# Fitting a nanobody to an Oceanospirillales toxin

Let us begin with a phenylalanine. It sat on a helix of our target, a toxin from an Oceanospirillales bacterium, among leucines, isoleucines and lysines, with a short strand nearby. That was the site our nanobody faced.

The target, which may be one domain of the toxin: MPSFKPIRIADPATRDLQAIAEYTASEWGVKQKESYLNLIKQSFKSLSRSGNIGKKRDEIASELYSYSVKKHVVFFRETKKEFLIIRVLHTRMDMEKQF

The starting nanobody: QVQLVESGGGSVQAGGSLRLSCAASGNTRRIKSMGWFRQAPGKEREGVAALYKILGLTYYADSVKGRFTVSLDNAKNTVYLQMNSLKPEDTALYYCAAVESSYGGSILSPSSYKYWGQGTQVTVSA

Predicted structure:
């Protein structure tokens, strides 16, 4: 049986997710925050289970990949051991300035 | 400072259940991940179950998958380990651990963690 490749969340991505949680709760309430964070969580599980589903983003950094979840883009790298979540950025951000 | 206090350890017969609790106090808002580790005599400390606080994303050692569940009560700053279908090989000193920033490596690796509790003994008899 294939084993899932685990997710590791880098510190900047943790801060991104905390900011998303705070903003969403402030604007839409706790239920909407929980629902939105759950979509992000399920996308991480899908990455872990299904393998690298991302678009290559070499224009930003070598071996960087991304995929979208609603209003956000998840940036990650894949190693032999794990998927490293590097950033979770709003789709309207200038991505090159964030790295 | 983060202080971690474990409770809920004890003796139980094989097939039984125990629930461990770990109350975190101090500067807990910065905690990134929390987990449970165990050490049997003469063995290295090993990861049992852990979670990222921000998403509740959980990971388990293969030896406990399906039997143990880690969970977090954010309001109480308390992480739990529900241990079902206990086996004699689960006998160990169980530690709670936490970290506020990444040191690299697996969420189930002891080297990834900074704060540790004193441990609570779990003994499973045949």
């Amino acid at each position: 049986m294939p084993s899932f490749k685990p997710i590791r969340i880098a510190d900047p991505a943790t801060r991104d997710l905390q900011a998303i949680a705070e903003y969403t709760a402030s604007e839409w309430g706790v239920k909407q925050k929980e629902s939105y964070l759950n979509l992000i969580k399920q996308s991480f599980k899908s990455l872990s289970r299904s393998g690298n589903i991302g678009k290559k983003r070499d224009e930003i950094a070598s071996e960087l990949y991304s995929y979208s979840v609603k209003k956000h883009v998840v940036f990650f790298r894949e190693t032999k051991k794990e998927f490293l979540i590097i950033r979770v950025l709003h789709t309207r951000m200038d991505m090159e300035k964030q790295f | 400072q983060v202080q971690l206090v474990e409770s809920g350890g004890g003796s139980v017969q094989a097939g039984g259940s125990l629930r461990l609790s770990c109350a975190a106090s101090g500067n807990t808002r910065r905690i990134k991940s929390m987990g449970w580790f165990r050490q049997a005599p003469g063995k290295e400390r090993e990861g049992v179950a852990a979670l990222y606080k921000i998403l509740g994303l959980t990971y388990y050692a293969d030896s406990v998958k399906g039997r143990f569940t880690v969970s977090l009560d954010n309001a109480k700053n308390t992480v739990y380990l529900q241990m079902n279908s206990l086996k004699p090989e689960d006998t160990a000193l169980y530690y709670c651990a936490a970290v506020e920033s990444s040191y690299g490596g697996s969420i189930l690796s002891p080297s990834s963690y900074k704060y540790w509790g004193q441990g609570t003994q779990v003994t499973v008899s045949a």

Every structure and every change in binding here came from a computer's assessment of the interface, and none was measured. Numbering runs sequentially along each chain, without an antibody scheme.

At the start, the binder's CDR2 lay across that phenylalanine, F44, and the strand from I7 to I9, while CDR1 and CDR3 met the target's D11. Each variant was made from the best design so far, which I'll call the template.

## CDR2 against the helices

The first mutation was I54->G, at a binder isoleucine that rested on the target's L17 and Q18. With this mutation in place, the binder was predicted to bind far more loosely. No reliable pose emerged, but glycine presumably left that patch uncovered and made the loop floppier.

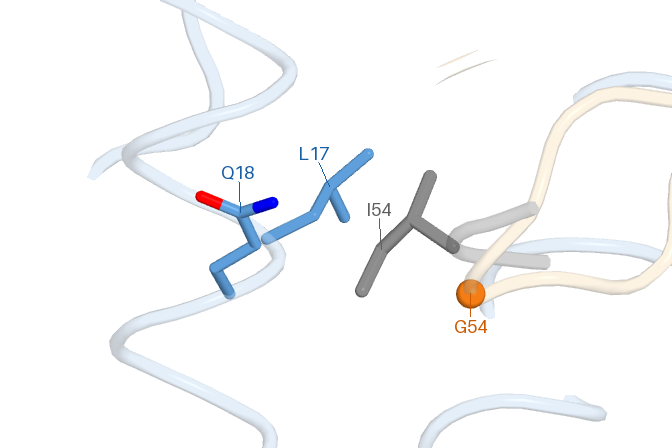
I54->G laid onto the template's pose, with the old side chain gray, the new residue orange and target L17 and Q18 blue. Throughout, dashed lines are the polar contacts of just the one model drawn; the text counts only contacts that most of the models share.

G56->W replaced a binder glycine whose backbone hydrogen-bonded to the target's K41. Computationally, this variant bound unfavorably compared with the template. Tryptophan kept the bond, so the contacts did not explain the loss. Perhaps the loop needed a backbone shape that comes more easily to glycine.

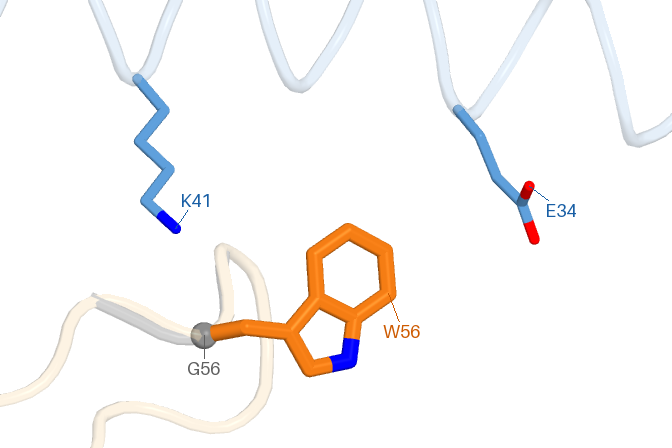
G56->W with target E34 and K41.

Next door, L55->R changed a binder leucine that nestled among the target's L17, L37, K41 and F44, with a backbone hydrogen bond to K41. For predicted binding, the mutation was severely detrimental. The complex could not be placed with confidence, probably because a charge is costly to bury among such oily side chains.

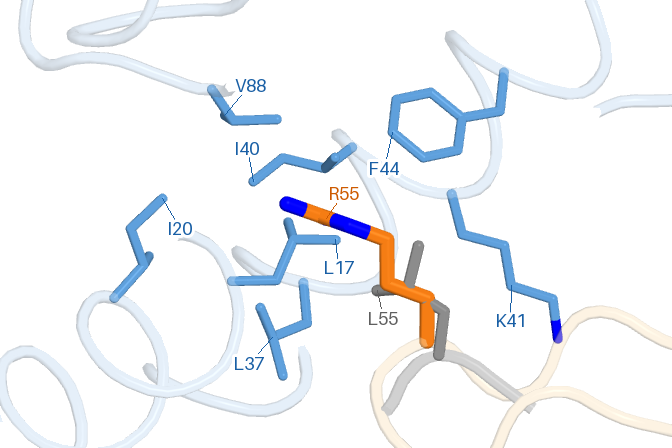
L55->R laid onto the template's pose, among target residues including L17, L37, K41 and F44.

L55->N put a compact, neutral amide in place of the same leucine. In the prediction, it seemed to diminish affinity greatly. Again there was no trustworthy pose, which suggested that even an uncharged polar group suited this hollow poorly.

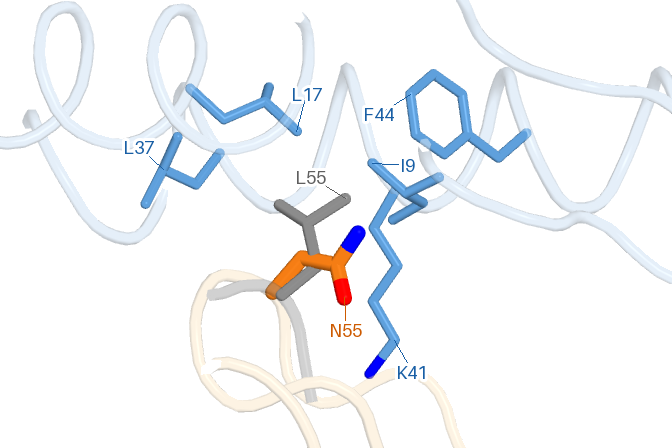
L55->N laid onto the template's pose, with target I9, L17, L37, K41 and F44.

## CDR3 beside the target's D11

S101->P altered a binder serine that only grazed the target's D11. The variant's computed affinity decreased. Proline pressed against D11, and the binder's G56 lost its backbone bond to the target's K41. A stiff ring crowding D11 may have nudged the whole binder.

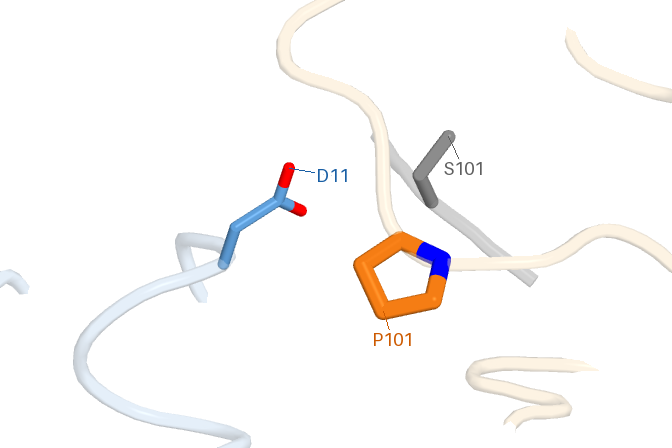
S101->P with target D11.

## Around the target's F44

The next change was L55->Y, at the binder leucine lying against the target's L17, L37, K41 and F44. The predicted effect on the binder's hold: much looser. No dependable pose came back. Tyrosine is bulkier and ends in a hydroxyl, so it probably matched neither the shape nor the chemistry that leucine did.

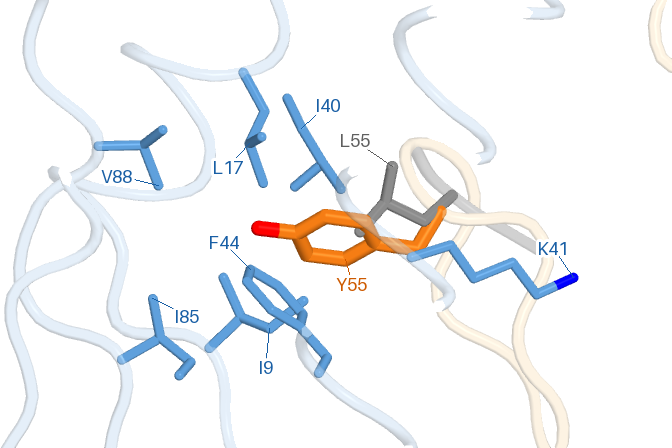
L55->Y laid onto the template's pose, among target residues including L17, I40, K41 and F44.

L57->F changed another binder leucine, one that leaned on the target's I7, K41, F44 and K45. Once this mutation was made, the binder was expected to bind more tightly, and the variant became the template. Phenylalanine kept the same partners, although the binder's G56 lost its bond to K41. The broad ring likely covered F44 and the hydrocarbon stems of the lysines more fully.

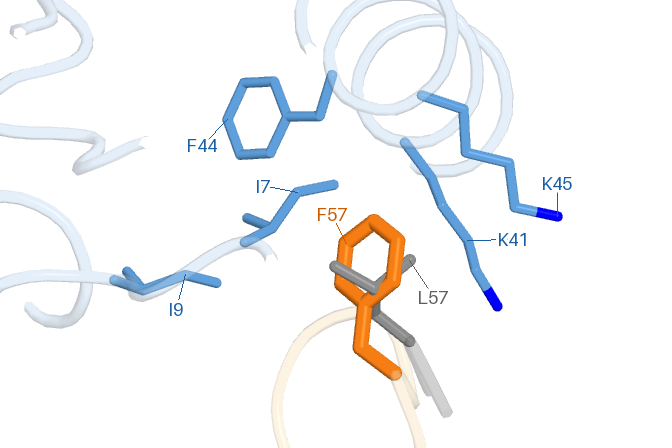
L57->F with target I7, I9, K41, F44 and K45.

## The strand and the helix that follows it

S102->L replaced a CDR3 serine whose backbone hydrogen-bonded to the target's D11. Computationally, this binder bound far more favorably than the template and took its place, carrying both F57 and L102 forward.

Leucine made the same backbone bond, and the new contacts appeared in CDR1. The backbones of the binder's R30 and I31 now bonded to the target's Q18, and its K32 gained a hydrogen bond to the target's T14. Meanwhile, the binder's Y52 stopped resting on the target's R8. Leucine may have helped indirectly, by changing how the loops settled.

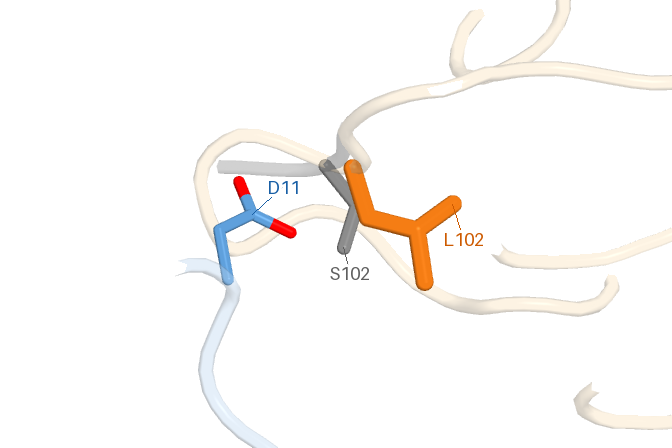
S102->L with target D11.

Y52->F removed the hydroxyl from a CDR2 tyrosine that lay against the target's I9 and hydrogen-bonded to its backbone. For modelled binding, this was strongly detrimental. Phenylalanine touched I9 and T14, and the binder's F57 also reached I9, but the hydrogen bond was gone. So were the bonds from the binder's R30 and I31 to Q18, and from its K32 to the I9 backbone. I infer that the hydroxyl aligned the binder on the strand in a way that extra packing could not.

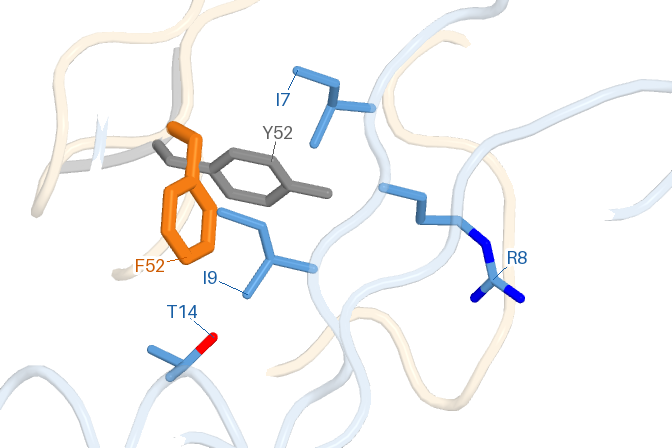
Y52->F with target I7, R8, I9 and T14.

S101->D placed an acid where the binder's serine now brushed the target's D11 and R15. It seemed to diminish predicted affinity sharply. Aspartate formed a salt bridge with R15 but pushed against the like-charged D11. The binder's K32 came close to the positive R15 and lost its bond to I9, and the CDR1 bonds to Q18 disappeared. As with proline, crowding D11 was a plausible cause, here compounded by repulsion.

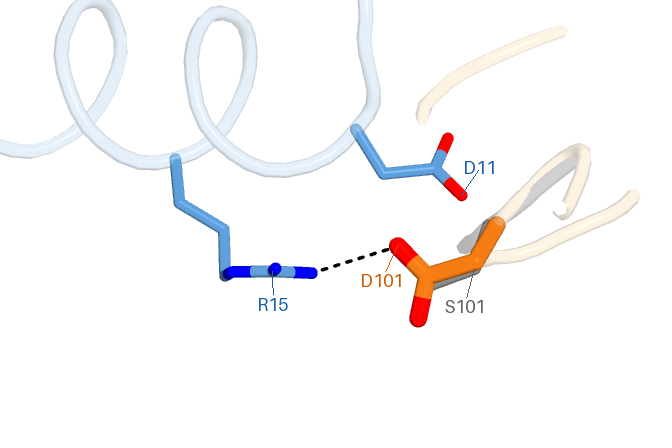
S101->D with target D11 and R15.

In CDR1, I31->T changed a residue that met the target's Q18 through a backbone hydrogen bond. The variant's computed affinity was roughly maintained, and the template stayed as it was. Threonine made the same bond, so the side chain probably mattered little.

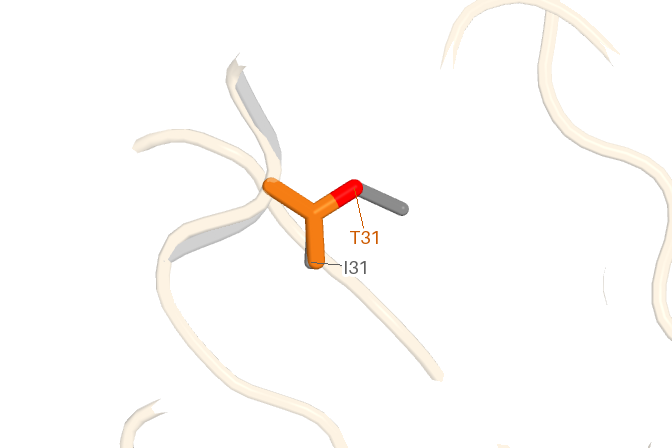
I31->T, with no target residue near enough to draw.

Y52->T put a short hydroxyl-bearing side chain in place of the binder tyrosine that bonded to the target's I9. The predicted effect on the hold: far looser. Threonine found no lasting contact. The binder's G56, F57 and S101 picked up contacts with the target's K41, I9 and D11, respectively, but CDR1 lost its bonds to Q18 and the salt bridge from its R29 to the target's E22. Apparently the hydroxyl needed the ring's reach.

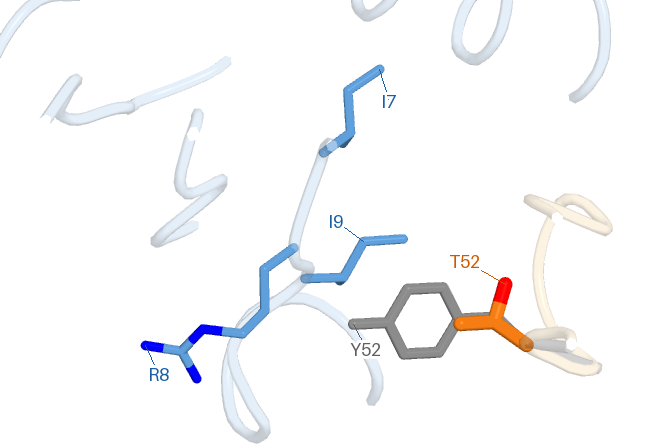
Y52->T with target I7, R8 and I9.

Y52->R exchanged that tyrosine on I9 for a long, charged hydrogen-bond donor. With arginine in place, the binder was predicted to bind much more loosely. The pose was too uncertain to read, but a flexible cation probably could not stand in for a hydroxyl held on a rigid ring.

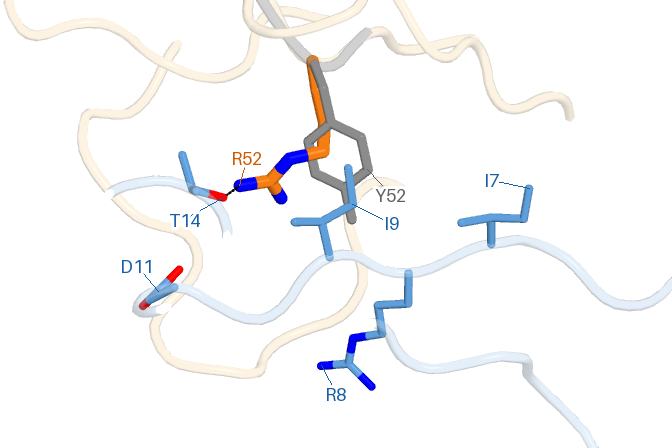
Y52->R with target I7, R8, I9, D11 and T14.

## The helical face at the target's L17 and Q18

L55->Y came up again, now in the template carrying F57 and L102, where the binder's leucine still sat among the target's L17, L37, K41 and F44. Computationally, the variant bound very unfavorably compared with the template. It gave no convincing pose, so gains elsewhere apparently had not made this hollow more accommodating.

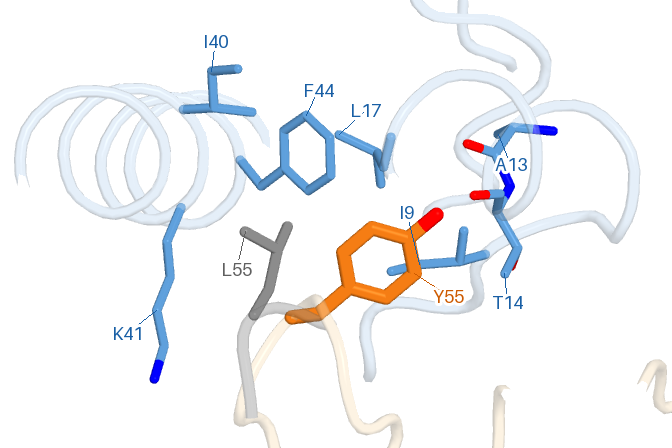
L55->Y laid onto the template's pose, among target residues including I9, L17, K41 and F44.

I31->L swapped in an isomer at the binder position whose backbone bonded to the target's Q18. For predicted binding, the mutation was essentially neutral, and it was not kept. The bond persisted, as with threonine, again suggesting that the main chain did the work.

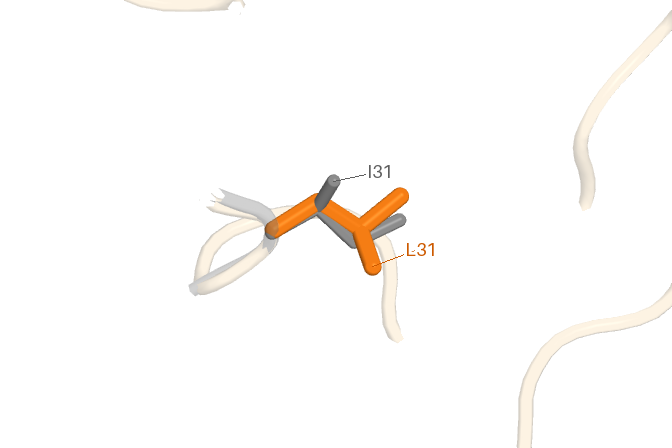
I31->L, with no target residue close enough to show.

## CDR3 along the target's R8

G105->R replaced a binder glycine whose backbone hydrogen-bonded to the target's R8. It seemed to leave modelled affinity about intact, and the template was unchanged. Arginine held no steady contact, and the binder's I31 lost its bond to the target's Q18. Neither bond, it appeared, was essential.

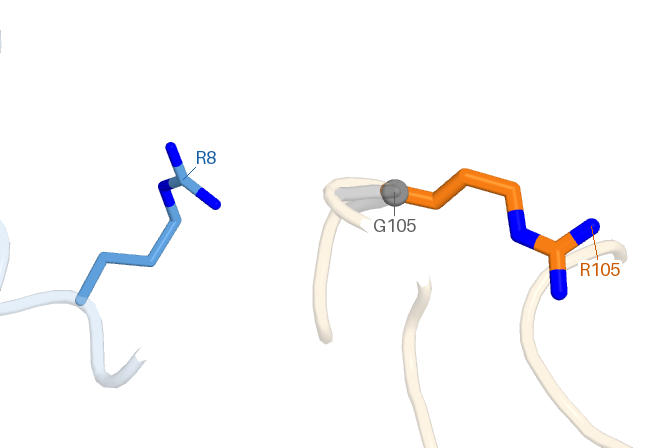
G105->R with target R8.

G104->N changed the neighboring binder glycine, also bonded through its backbone to the target's R8. The variant's predicted affinity stayed about level, and it was not carried forward. Asparagine only skimmed R8, which suggested that this edge contributed little.

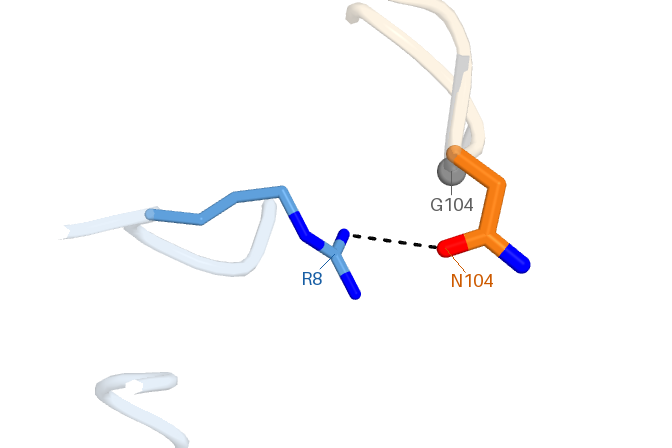
G104->N with target R8.

## The interface as a whole

The best design combined L57->F and S102->L, and it was predicted to bind far better than the start, with a confidently modelled interface.

Its sequence: QVQLVESGGGSVQAGGSLRLSCAASGNTRRIKSMGWFRQAPGKEREGVAALYKILGFTYYADSVKGRFTVSLDNAKNTVYLQMNSLKPEDTALYYCAAVESLYGGSILSPSSYKYWGQGTQVTVSA

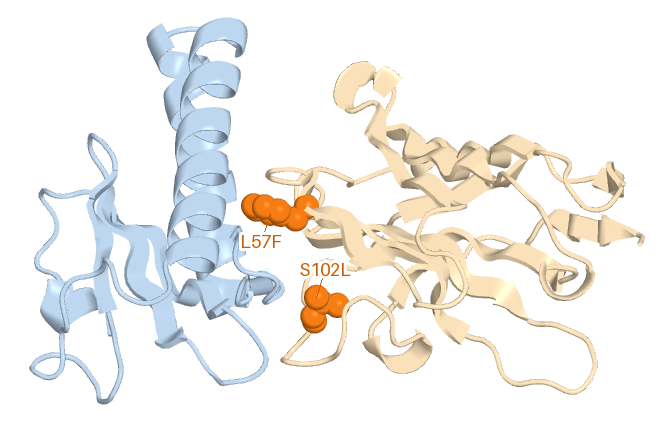
The final complex, with the target pale blue, the binder pale orange and the side chains that differ from the start as orange spheres.

So what did this target want from a binder? Against the helices, the predictions favored a hydrophobic CDR2: isoleucine at binder position 54 on the target's L17, leucine at 55 in the hollow beside F44, glycine at 56, and phenylalanine at 57 across I7, K41, F44 and K45. On the strand, they favored tyrosine at binder position 52, bonded to the target's I9 backbone. The binder's K32 and Y59 also bonded to that strand, but neither was varied.

In CDR3, the predictions favored serine at 101 and leucine at 102, the latter accompanied by new CDR1 bonds to the target's T14 and Q18. Binder positions 31, 104 and 105 tolerated the mutations tried. The changes to avoid, by these predictions, were stripping the side chain from 54, putting polarity or bulk at 55, placing tryptophan at 56, replacing the tyrosine at 52, and crowding the target's D11 from 101, especially with another negative charge.